# Mutating a nanobody against an Actinomycetes ABM domain-containing protein

Target, an ABM domain-containing protein from Actinomycetes (possibly just one domain): MFVATNRLFVPEDRAEEFEAHFRDNMRTYLPGVPGLRRSTLLRPTRPDQPYVSVNEFDTEEDFTAWVRSDSFKEAHKRNAGIARHVTGNAVETFQPTEDLVLIAS

Starting nanobody, numbered sequentially along its chain: QVQLQESGGGLVQPGGSLRLSCAASGSISSLNDRGWYRQAPGKQREPVAISYFDGGTYYAEPVKGRFTISRDNAQNKVYLQMNSLKPEDTAVYYCWLEDLLTNRESWGQGTQVTVSS

Predicted complex (target, then binder):
């Protein structure tokens, strides 16, 4: 498991437009990305906190291939106008440690 | 906006060494490729060495084993160590950066490297 996150700072008065556009891009460009298991957009619960995009890949190689893909390029090119409402971002990557599953079926 | 400034070019004898440096200023995402291109008189600009965002590297065949690219992410710099220089390495060397999140390229103004006896 390889996890990539992007922290996206969005002014409150642009939040609904940003969410709608970001979700539409997820639905348009993420289906079929090799090795991508889950994509989640996290909404901040407090002012001055960022949105966090979370993408979970099978491997680091799948993530790096995605960053180079036409799908990635098209998604980010299409975002250029709306990305102007984003006042900052940070991309970070992670490998999960041991899970603790606390709720069973 | 990203701005790139090269330094370290000059005149050197065959067999000599130079180290090029490129400082970047402005807002750059962590998903960026950086590198060096060169353009000799009468030729098209060509890639020389690239440091990819994931730690991979590319070297053009004529420079393999002689040139080494490296990064300093903390100082936002990229370097090209050029050893065993040959007259055919004479060119203007351009610093290059591609920000993969914004789909934007940036170029330096170029620094002259001349290898002549």
């Amino acid at each position: 498991m390889f996890v990539a996150t992007n922290r996206l700072f969005v002014p409150e008065d642009r939040a609904e437009e940003f969410e709608a556009h970001f979700r539409d891009n997820m639905r348009t460009y993420l289906p079929g990305v090799p090795g991508l298991r889950r994509s989640t957009l996290l909404r901040p619960t407090r002012p001055d906190q960022p949105y966090v995009s979370v993408n979970e890949f099978d491997t680091e190689e799948d993530f790096t291939a995605w960053v180079r893909s036409d799908s990635f390029k098209e998604a980010h090119k299409r975002n250029a106008g709306i990305a102007r409402h984003v006042t900052g971002n940070a991309v970070e990557t992670f490998q999960p440690t041991e899970d603790l599953v606390l709720i069973a079926s | 906006q990203v701005q790139l400034q090269e330094s370290g070019g000059g005149l050197v004898q065959p067999g000599g060494s130079l180290r090029l440096s490129c400082a970047a200023s402005g807002s750059i995402s962590s998903l960026n490729d950086r590198g060096w291109y060169r353009q000799a008189p009468g030729k098209q600009r060509e890639p020389v060495a690239i440091s990819y965002f994931d730690g991979g590297t590319y070297y053009a065949e004529p420079v393999k084993g002689r040139f080494t690219i490296s990064r300093d992410n903390a100082q936002n710099k990229v370097y090209l160590q050029m050893n065993s220089l040959k007259p055919e390495d004479t060119a203007v060397y351009y610093c290059w950066l591609e920000d993969l999140l914004t789909n934007r390229e940036s170029w330096g103004q170029g620094t002259q490297v001349t290898v002549s006896s």

All structures and binding effects here are computed, not measured.

## 1. Y52K and L100Q

How does the Y52K/L100Q mutant compare with the starting nanobody in affinity?

Prediction: It falls short. In the starting binder, Tyr52 in CDR2 grazes target Arg68, and Leu100 in CDR3 rests against target Val67. The mutant cannot be placed reliably. Polar glutamine may suit valine poorly, but this pair cannot separate the two effects.

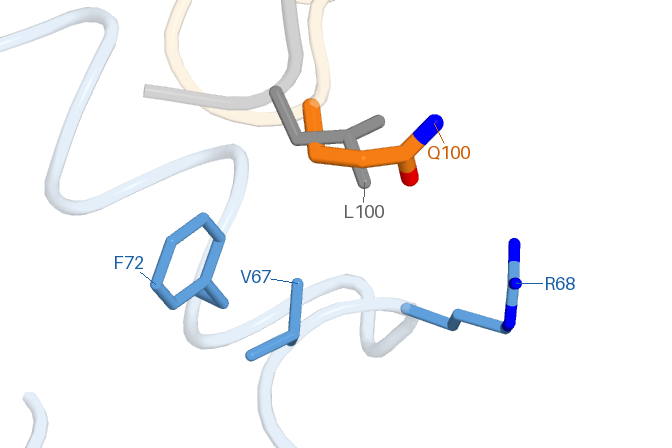
L100Q near target Val67, Arg68 and Phe72, with the old side chain gray, the new one orange and target residues blue. These views use one predicted model apiece and draw its polar contacts as dashes; the discussion ignores those that don't recur across predictions.

## 2. L101Q and N103Y

Do L101Q and N103Y improve binding?

Prediction: No, binding declines. Beforehand, the binder's CDR3 sets Leu101 against target His76, while its Asn103 brushes target Lys73, His76 and Lys77. The mutant's position is uncertain, and either losing a hydrophobic contact or adding a bulky ring could be responsible.

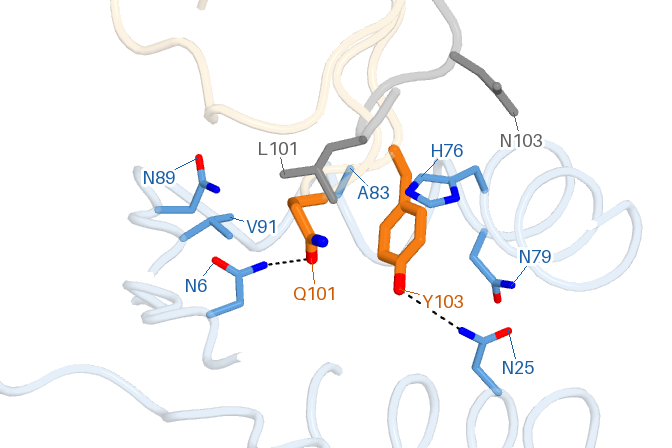
L101Q and N103Y with target residues including His76, Asn89 and Val91.

## 3. F53H

Suppose F53H is introduced. What happens to binding?

Prediction: It probably weakens. The binder's Phe53, in CDR2, lies against Thr64, Val67 and Arg68 on a target helix. Histidine keeps a ring but is smaller and more polar, which may explain why no dependable arrangement emerges.

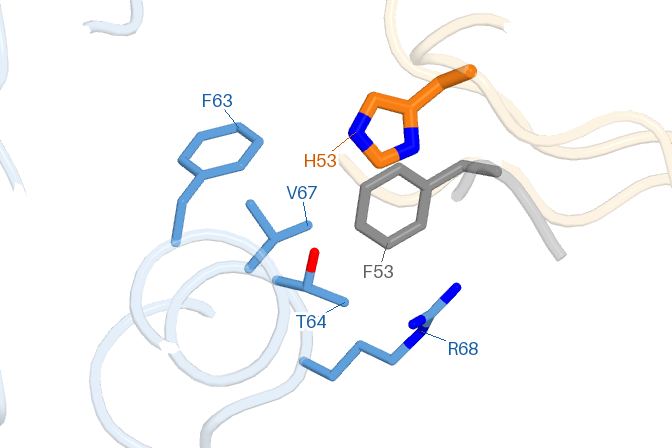
F53H beside target Phe63, Thr64, Val67 and Arg68.

## 4. L101P

How does L101P compare with the starting design?

Prediction: It binds less well. The binder's Leu101 originally meets target His76, and proline's contacts are unresolved. Proline has less reach and restricts the backbone, so it may both remove packing and distort CDR3.

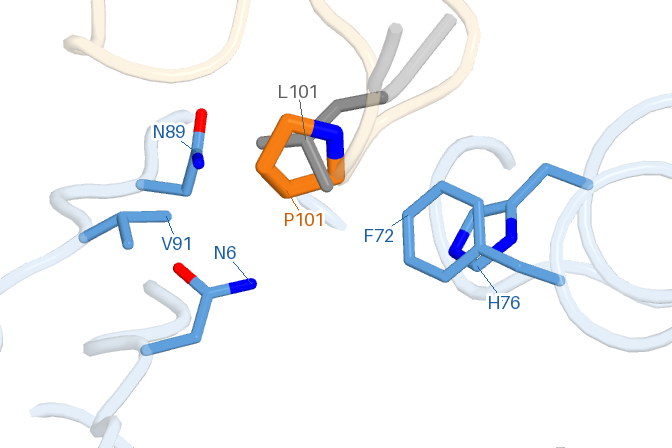
L101P with target residues including Phe72, His76 and Val91.

## 5. F53V

Does F53V improve binding?

Prediction: No, affinity drops. No clear binding mode replaces the one with binder Phe53 against target Thr64, Val67 and Arg68. Valine is hydrophobic too, but is probably too short to span this patch.

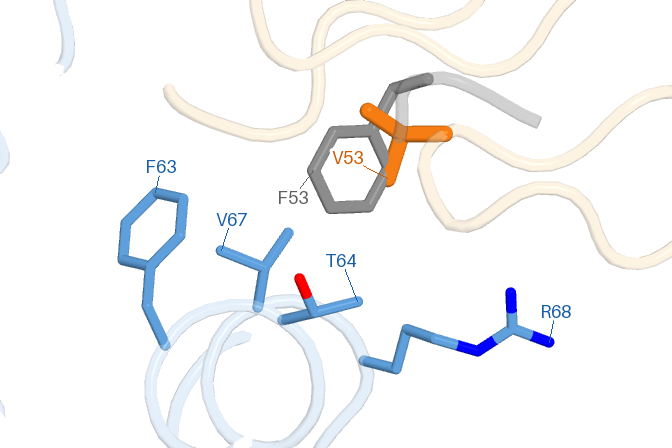
F53V near target Phe63, Thr64, Val67 and Arg68.

## 6. F53L

What happens if the binder carries F53L?

Prediction: Binding probably weakens. Leucine is longer than valine, yet this mutant also lacks a trustworthy placement. The flat face of the binder's phenylalanine may fit target Thr64, Val67 and Arg68 better than a branched chain does.

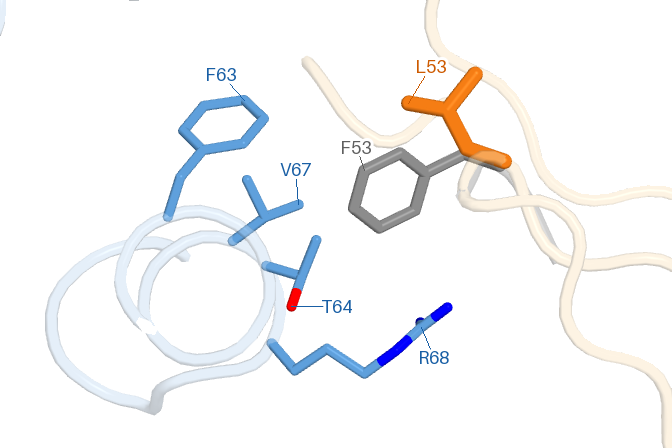
F53L laid onto the earlier design's pose, beside target Thr64, Val67 and Arg68.

## 7. D54E

How does D54E compare with the starting design?

Prediction: It binds better. In the binder's CDR2, Asp54 leans on target Thr64. Glu54 keeps that contact and adds a salt bridge to target Arg68, plausibly because its extra methylene brings the negative charge within reach. D54E is carried forward.

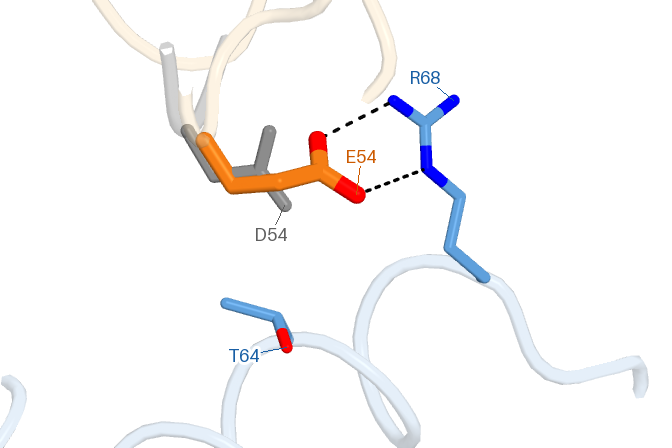
D54E with target Thr64 and Arg68.

## 8. L31Q and F53M

Do L31Q and F53M improve on the best design so far?

Prediction: No, binding declines sharply. Before mutation, the binder's Leu31 in CDR1 touches target Val67 and Val91, and its Phe53 covers target Thr64, Val67 and Arg68. The new contacts are uncertain. Glutamine's polarity, methionine's lack of a ring, or both may undermine this packing.

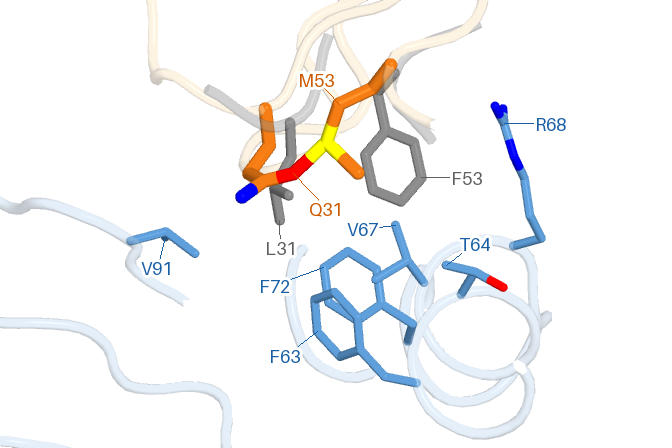
L31Q and F53M laid onto the earlier design's pose, near target Thr64, Val67, Arg68 and Val91.

## 9. D33Q and Y52W

Suppose D33Q and Y52W are introduced. What follows?

Prediction: Binding probably becomes much weaker. The binder's Asp33 in CDR1 forms a salt bridge with target Arg68, which binder Tyr52 only skims. Glutamine removes the charge and tryptophan adds bulk. Either could matter, and the mutant has no convincing bound position.

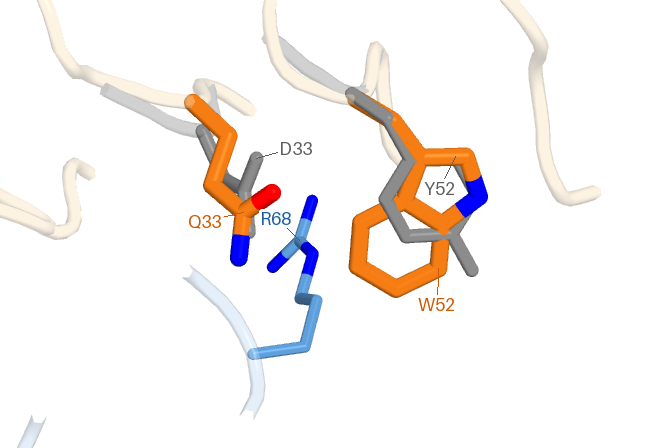
D33Q and Y52W laid onto the earlier design's pose, with target Arg68.

## 10. Y52K

How does Y52K alone compare with the best design so far?

Prediction: It binds more strongly. Like the tyrosine it replaces, binder Lys52 hardly touches target Arg68, so its own contacts do not explain the gain. Elsewhere, binder Leu31 picks up packing against target Phe63, possibly through a small shift. This points to L100Q as the liability in mutant 1, although that mutant also lacks D54E. Y52K is kept alongside D54E.

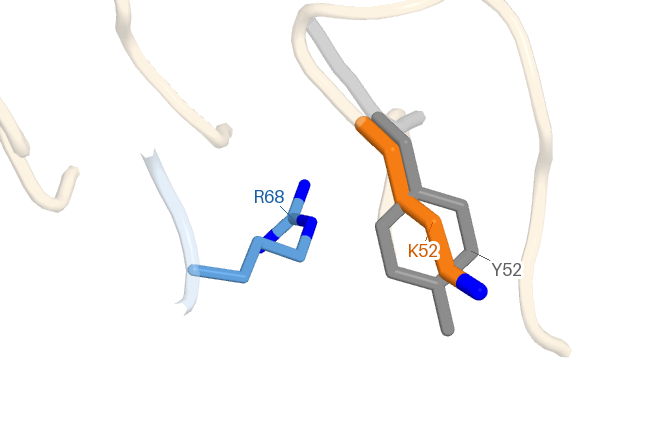
Y52K beside target Arg68.

## 11. F53E

Does F53E improve binding?

Prediction: No, binding falls steeply, and the mutant cannot be positioned with confidence. Glutamate could in principle pair with target Arg68, but it sacrifices the binder ring that covers target Thr64, Val67 and Arg68. Burying a charge beside valine is probably costly as well.

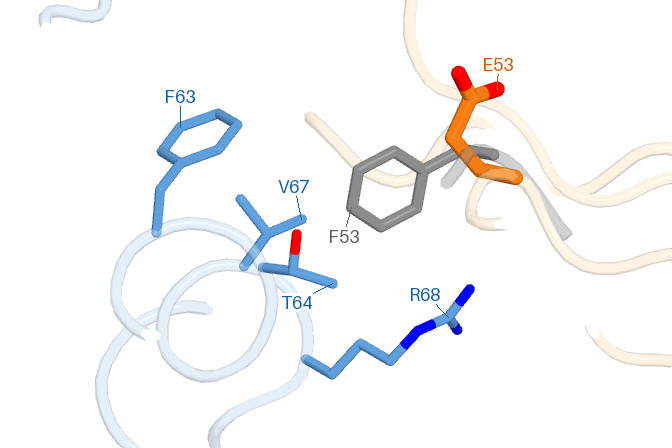
F53E with target Phe63, Thr64, Val67 and Arg68.

## 12. S30F and L101V

What happens when S30F and L101V are combined?

Prediction: Binding probably weakens greatly. The binder's Ser30 in CDR1 hydrogen-bonds to the backbone of target Val91, whereas Phe30 lies against target Val91, Glu92 and Thr93 without that bond. Binder Leu101 by now packs against target His76 and Val91, but Val101 only brushes these and target Asn6 and Asn89. The lost bond and the looser packing may each contribute.

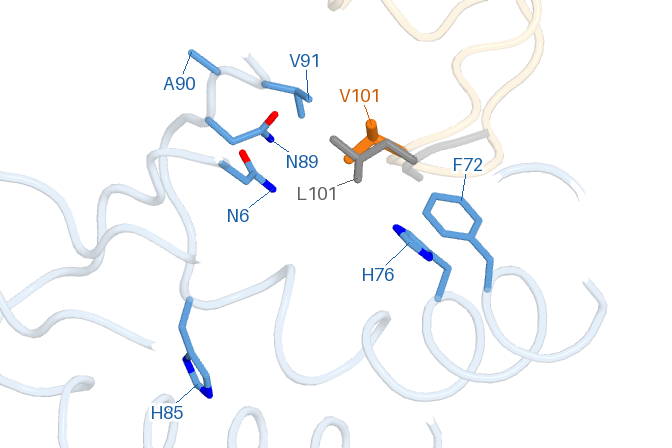
L101V with target residues including Asn6, His76, Asn89 and Val91.

## 13. S27G

How does S27G compare with the best design so far?

Prediction: It matches it closely in affinity. Neither serine nor glycine at this CDR1 position keeps a lasting contact with the target, which likely explains the tolerance. The binder retains Ser27.

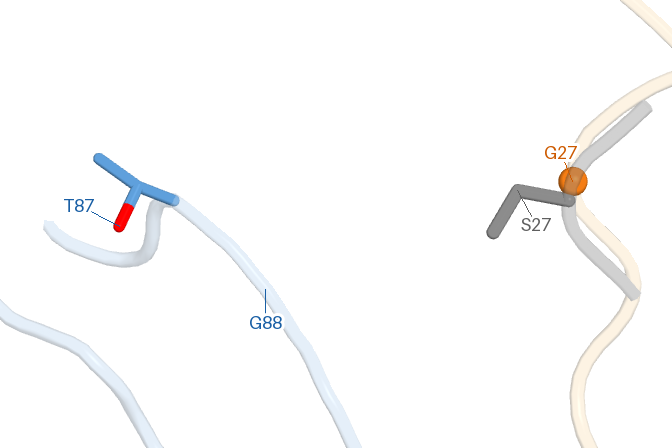
S27G with target Thr87 and Gly88.

## 14. E54P and T102R

Do E54P and T102R improve binding?

Prediction: No, binding declines. Binder Pro54 still touches target Thr64 but loses glutamate's salt bridge to target Arg68. In CDR3, binder Arg102 hydrogen-bonds to target Asn89, where Thr102 has no regular partner. Binder Phe53 trades packing against target Arg68 for a hydrogen bond from its own backbone, and binder Leu31 leaves target Phe63. The losses appear to outweigh the new bonds.

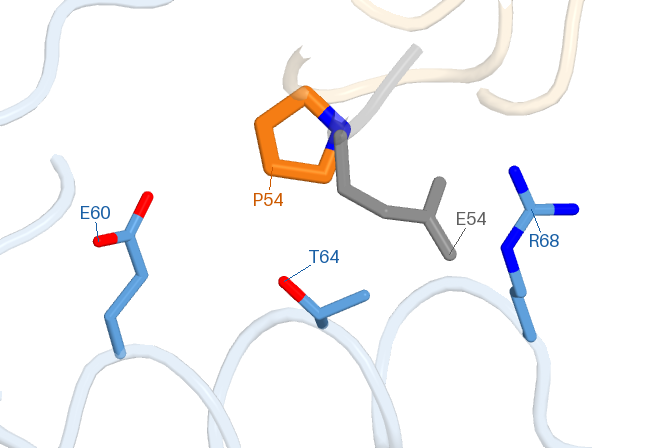
E54P near target Glu60, Thr64 and Arg68.

## 15. F53I

Suppose the binder carries F53I. How does binding respond?

Prediction: It probably weakens severely. With isoleucine replacing the ring that covers target Thr64, Val67 and Arg68, no reliable complex emerges. Hydrophobicity alone again seems insufficient here.

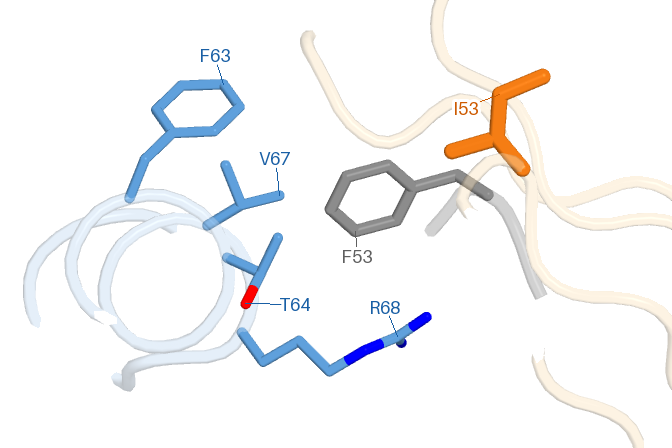
F53I laid onto the earlier design's pose, near target Thr64, Val67 and Arg68.

## 16. E54K

How does E54K compare with the best design so far?

Prediction: Its affinity falls far short. Binder Glu54 touches target Thr64 and pairs with target Arg68. Lysine reverses the charge and probably turns attraction into repulsion, though the mutant's placement is too uncertain to confirm this.

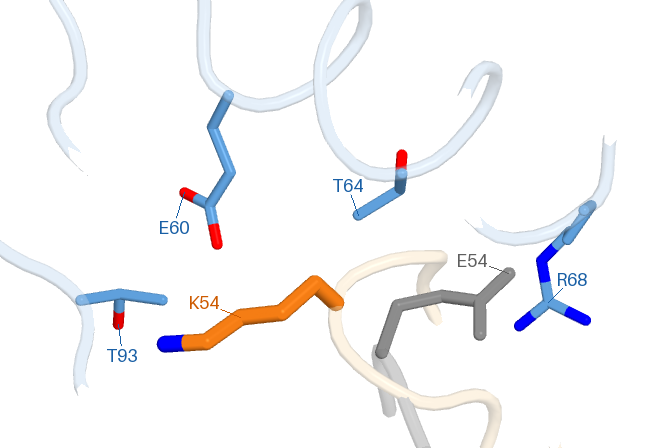
E54K with target Glu60, Thr64, Arg68 and Thr93.

## 17. T102N and N103D

Do T102N and N103D improve binding?

Prediction: Yes, binding improves. Unlike Thr102, binder Asn102 hydrogen-bonds to target Asn89. Where binder Asn103 merely grazes target Lys73 and Lys77, Asp103 settles against Lys77 and forms hydrogen bonds with target Arg78 that involve each residue's backbone. An acid plausibly suits this basic loop, although binder Arg104 now sits close to the similarly charged Arg78. Neither mutation can be credited alone, and both are kept.

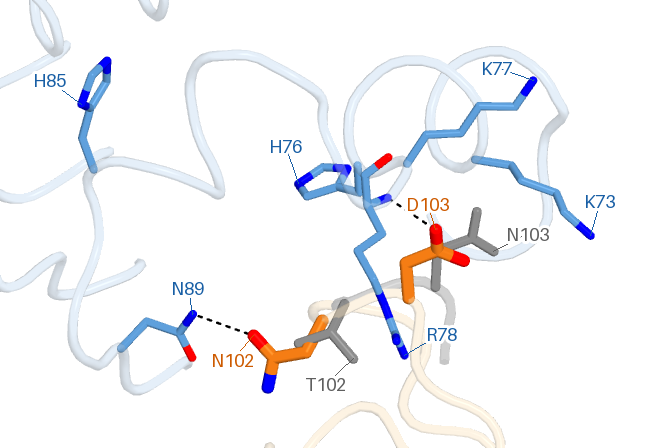
T102N and N103D with target residues including Lys77, Arg78 and Asn89.

## 18. L100D

Suppose L100D is introduced. What happens to binding?

Prediction: It probably becomes far weaker. Binder Leu100 rests against target Val67, while the mutant has no well-defined bound position. Aspartate likely removes hydrophobic contact and puts a charge against a nonpolar surface.

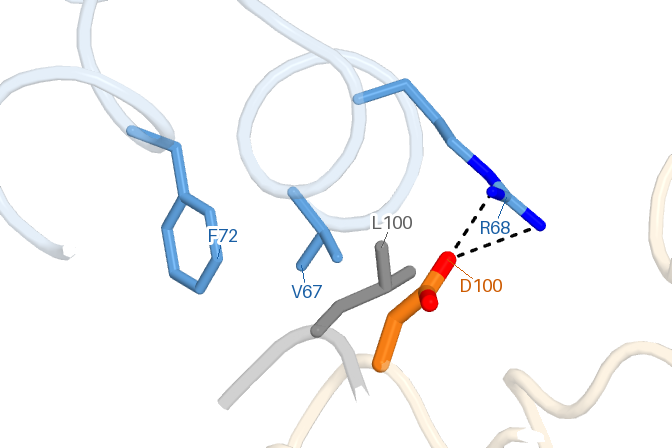
L100D beside target Val67, Arg68 and Phe72.

## What does this target want from a binder?

The best design overall carries Y52K, D54E, T102N and N103D. It is predicted to bind far better than the start, with moderate confidence in its modelled interface.

Final nanobody: QVQLQESGGGLVQPGGSLRLSCAASGSISSLNDRGWYRQAPGKQREPVAISKFEGGTYYAEPVKGRFTISRDNAQNKVYLQMNSLKPEDTAVYYCWLEDLLNDRESWGQGTQVTVSS

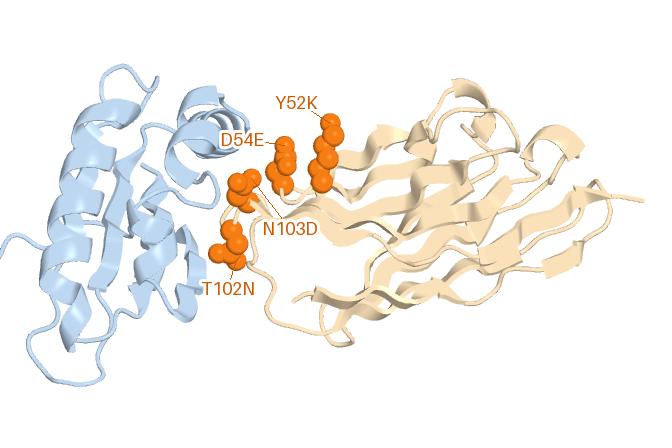
The final complex, with the target pale blue, the binder pale orange and side chains that differ from the start as orange spheres.

The predictions favor hydrophobic packing around target Val67, supplied by binder Leu31, Phe53 and Leu100. In the final model, binder Leu31 also reaches target Phe72 and joins binder Leu101 against target Val91. The evidence is clearest for Phe53, which outperforms histidine, valine, leucine, isoleucine and glutamate in single mutants. Support for Leu31 comes only from its contacts and a double mutant.

Around this core, the predictions favor acids facing the target's basic residues: binder Asp33 and Glu54 at target Arg68, and binder Asp103 at target Lys77 and Arg78. The binder's small polar Ser30 and Asn102 hydrogen-bond to the target's Val91 backbone and Asn89, respectively. Of these five, only Glu54 is tested on its own. Binder Lys52 is also favored, for unclear reasons.

In the binder, the predictions argue against replacing Phe53, putting an acid at position 100, reversing the charge at 54, or introducing proline at 101.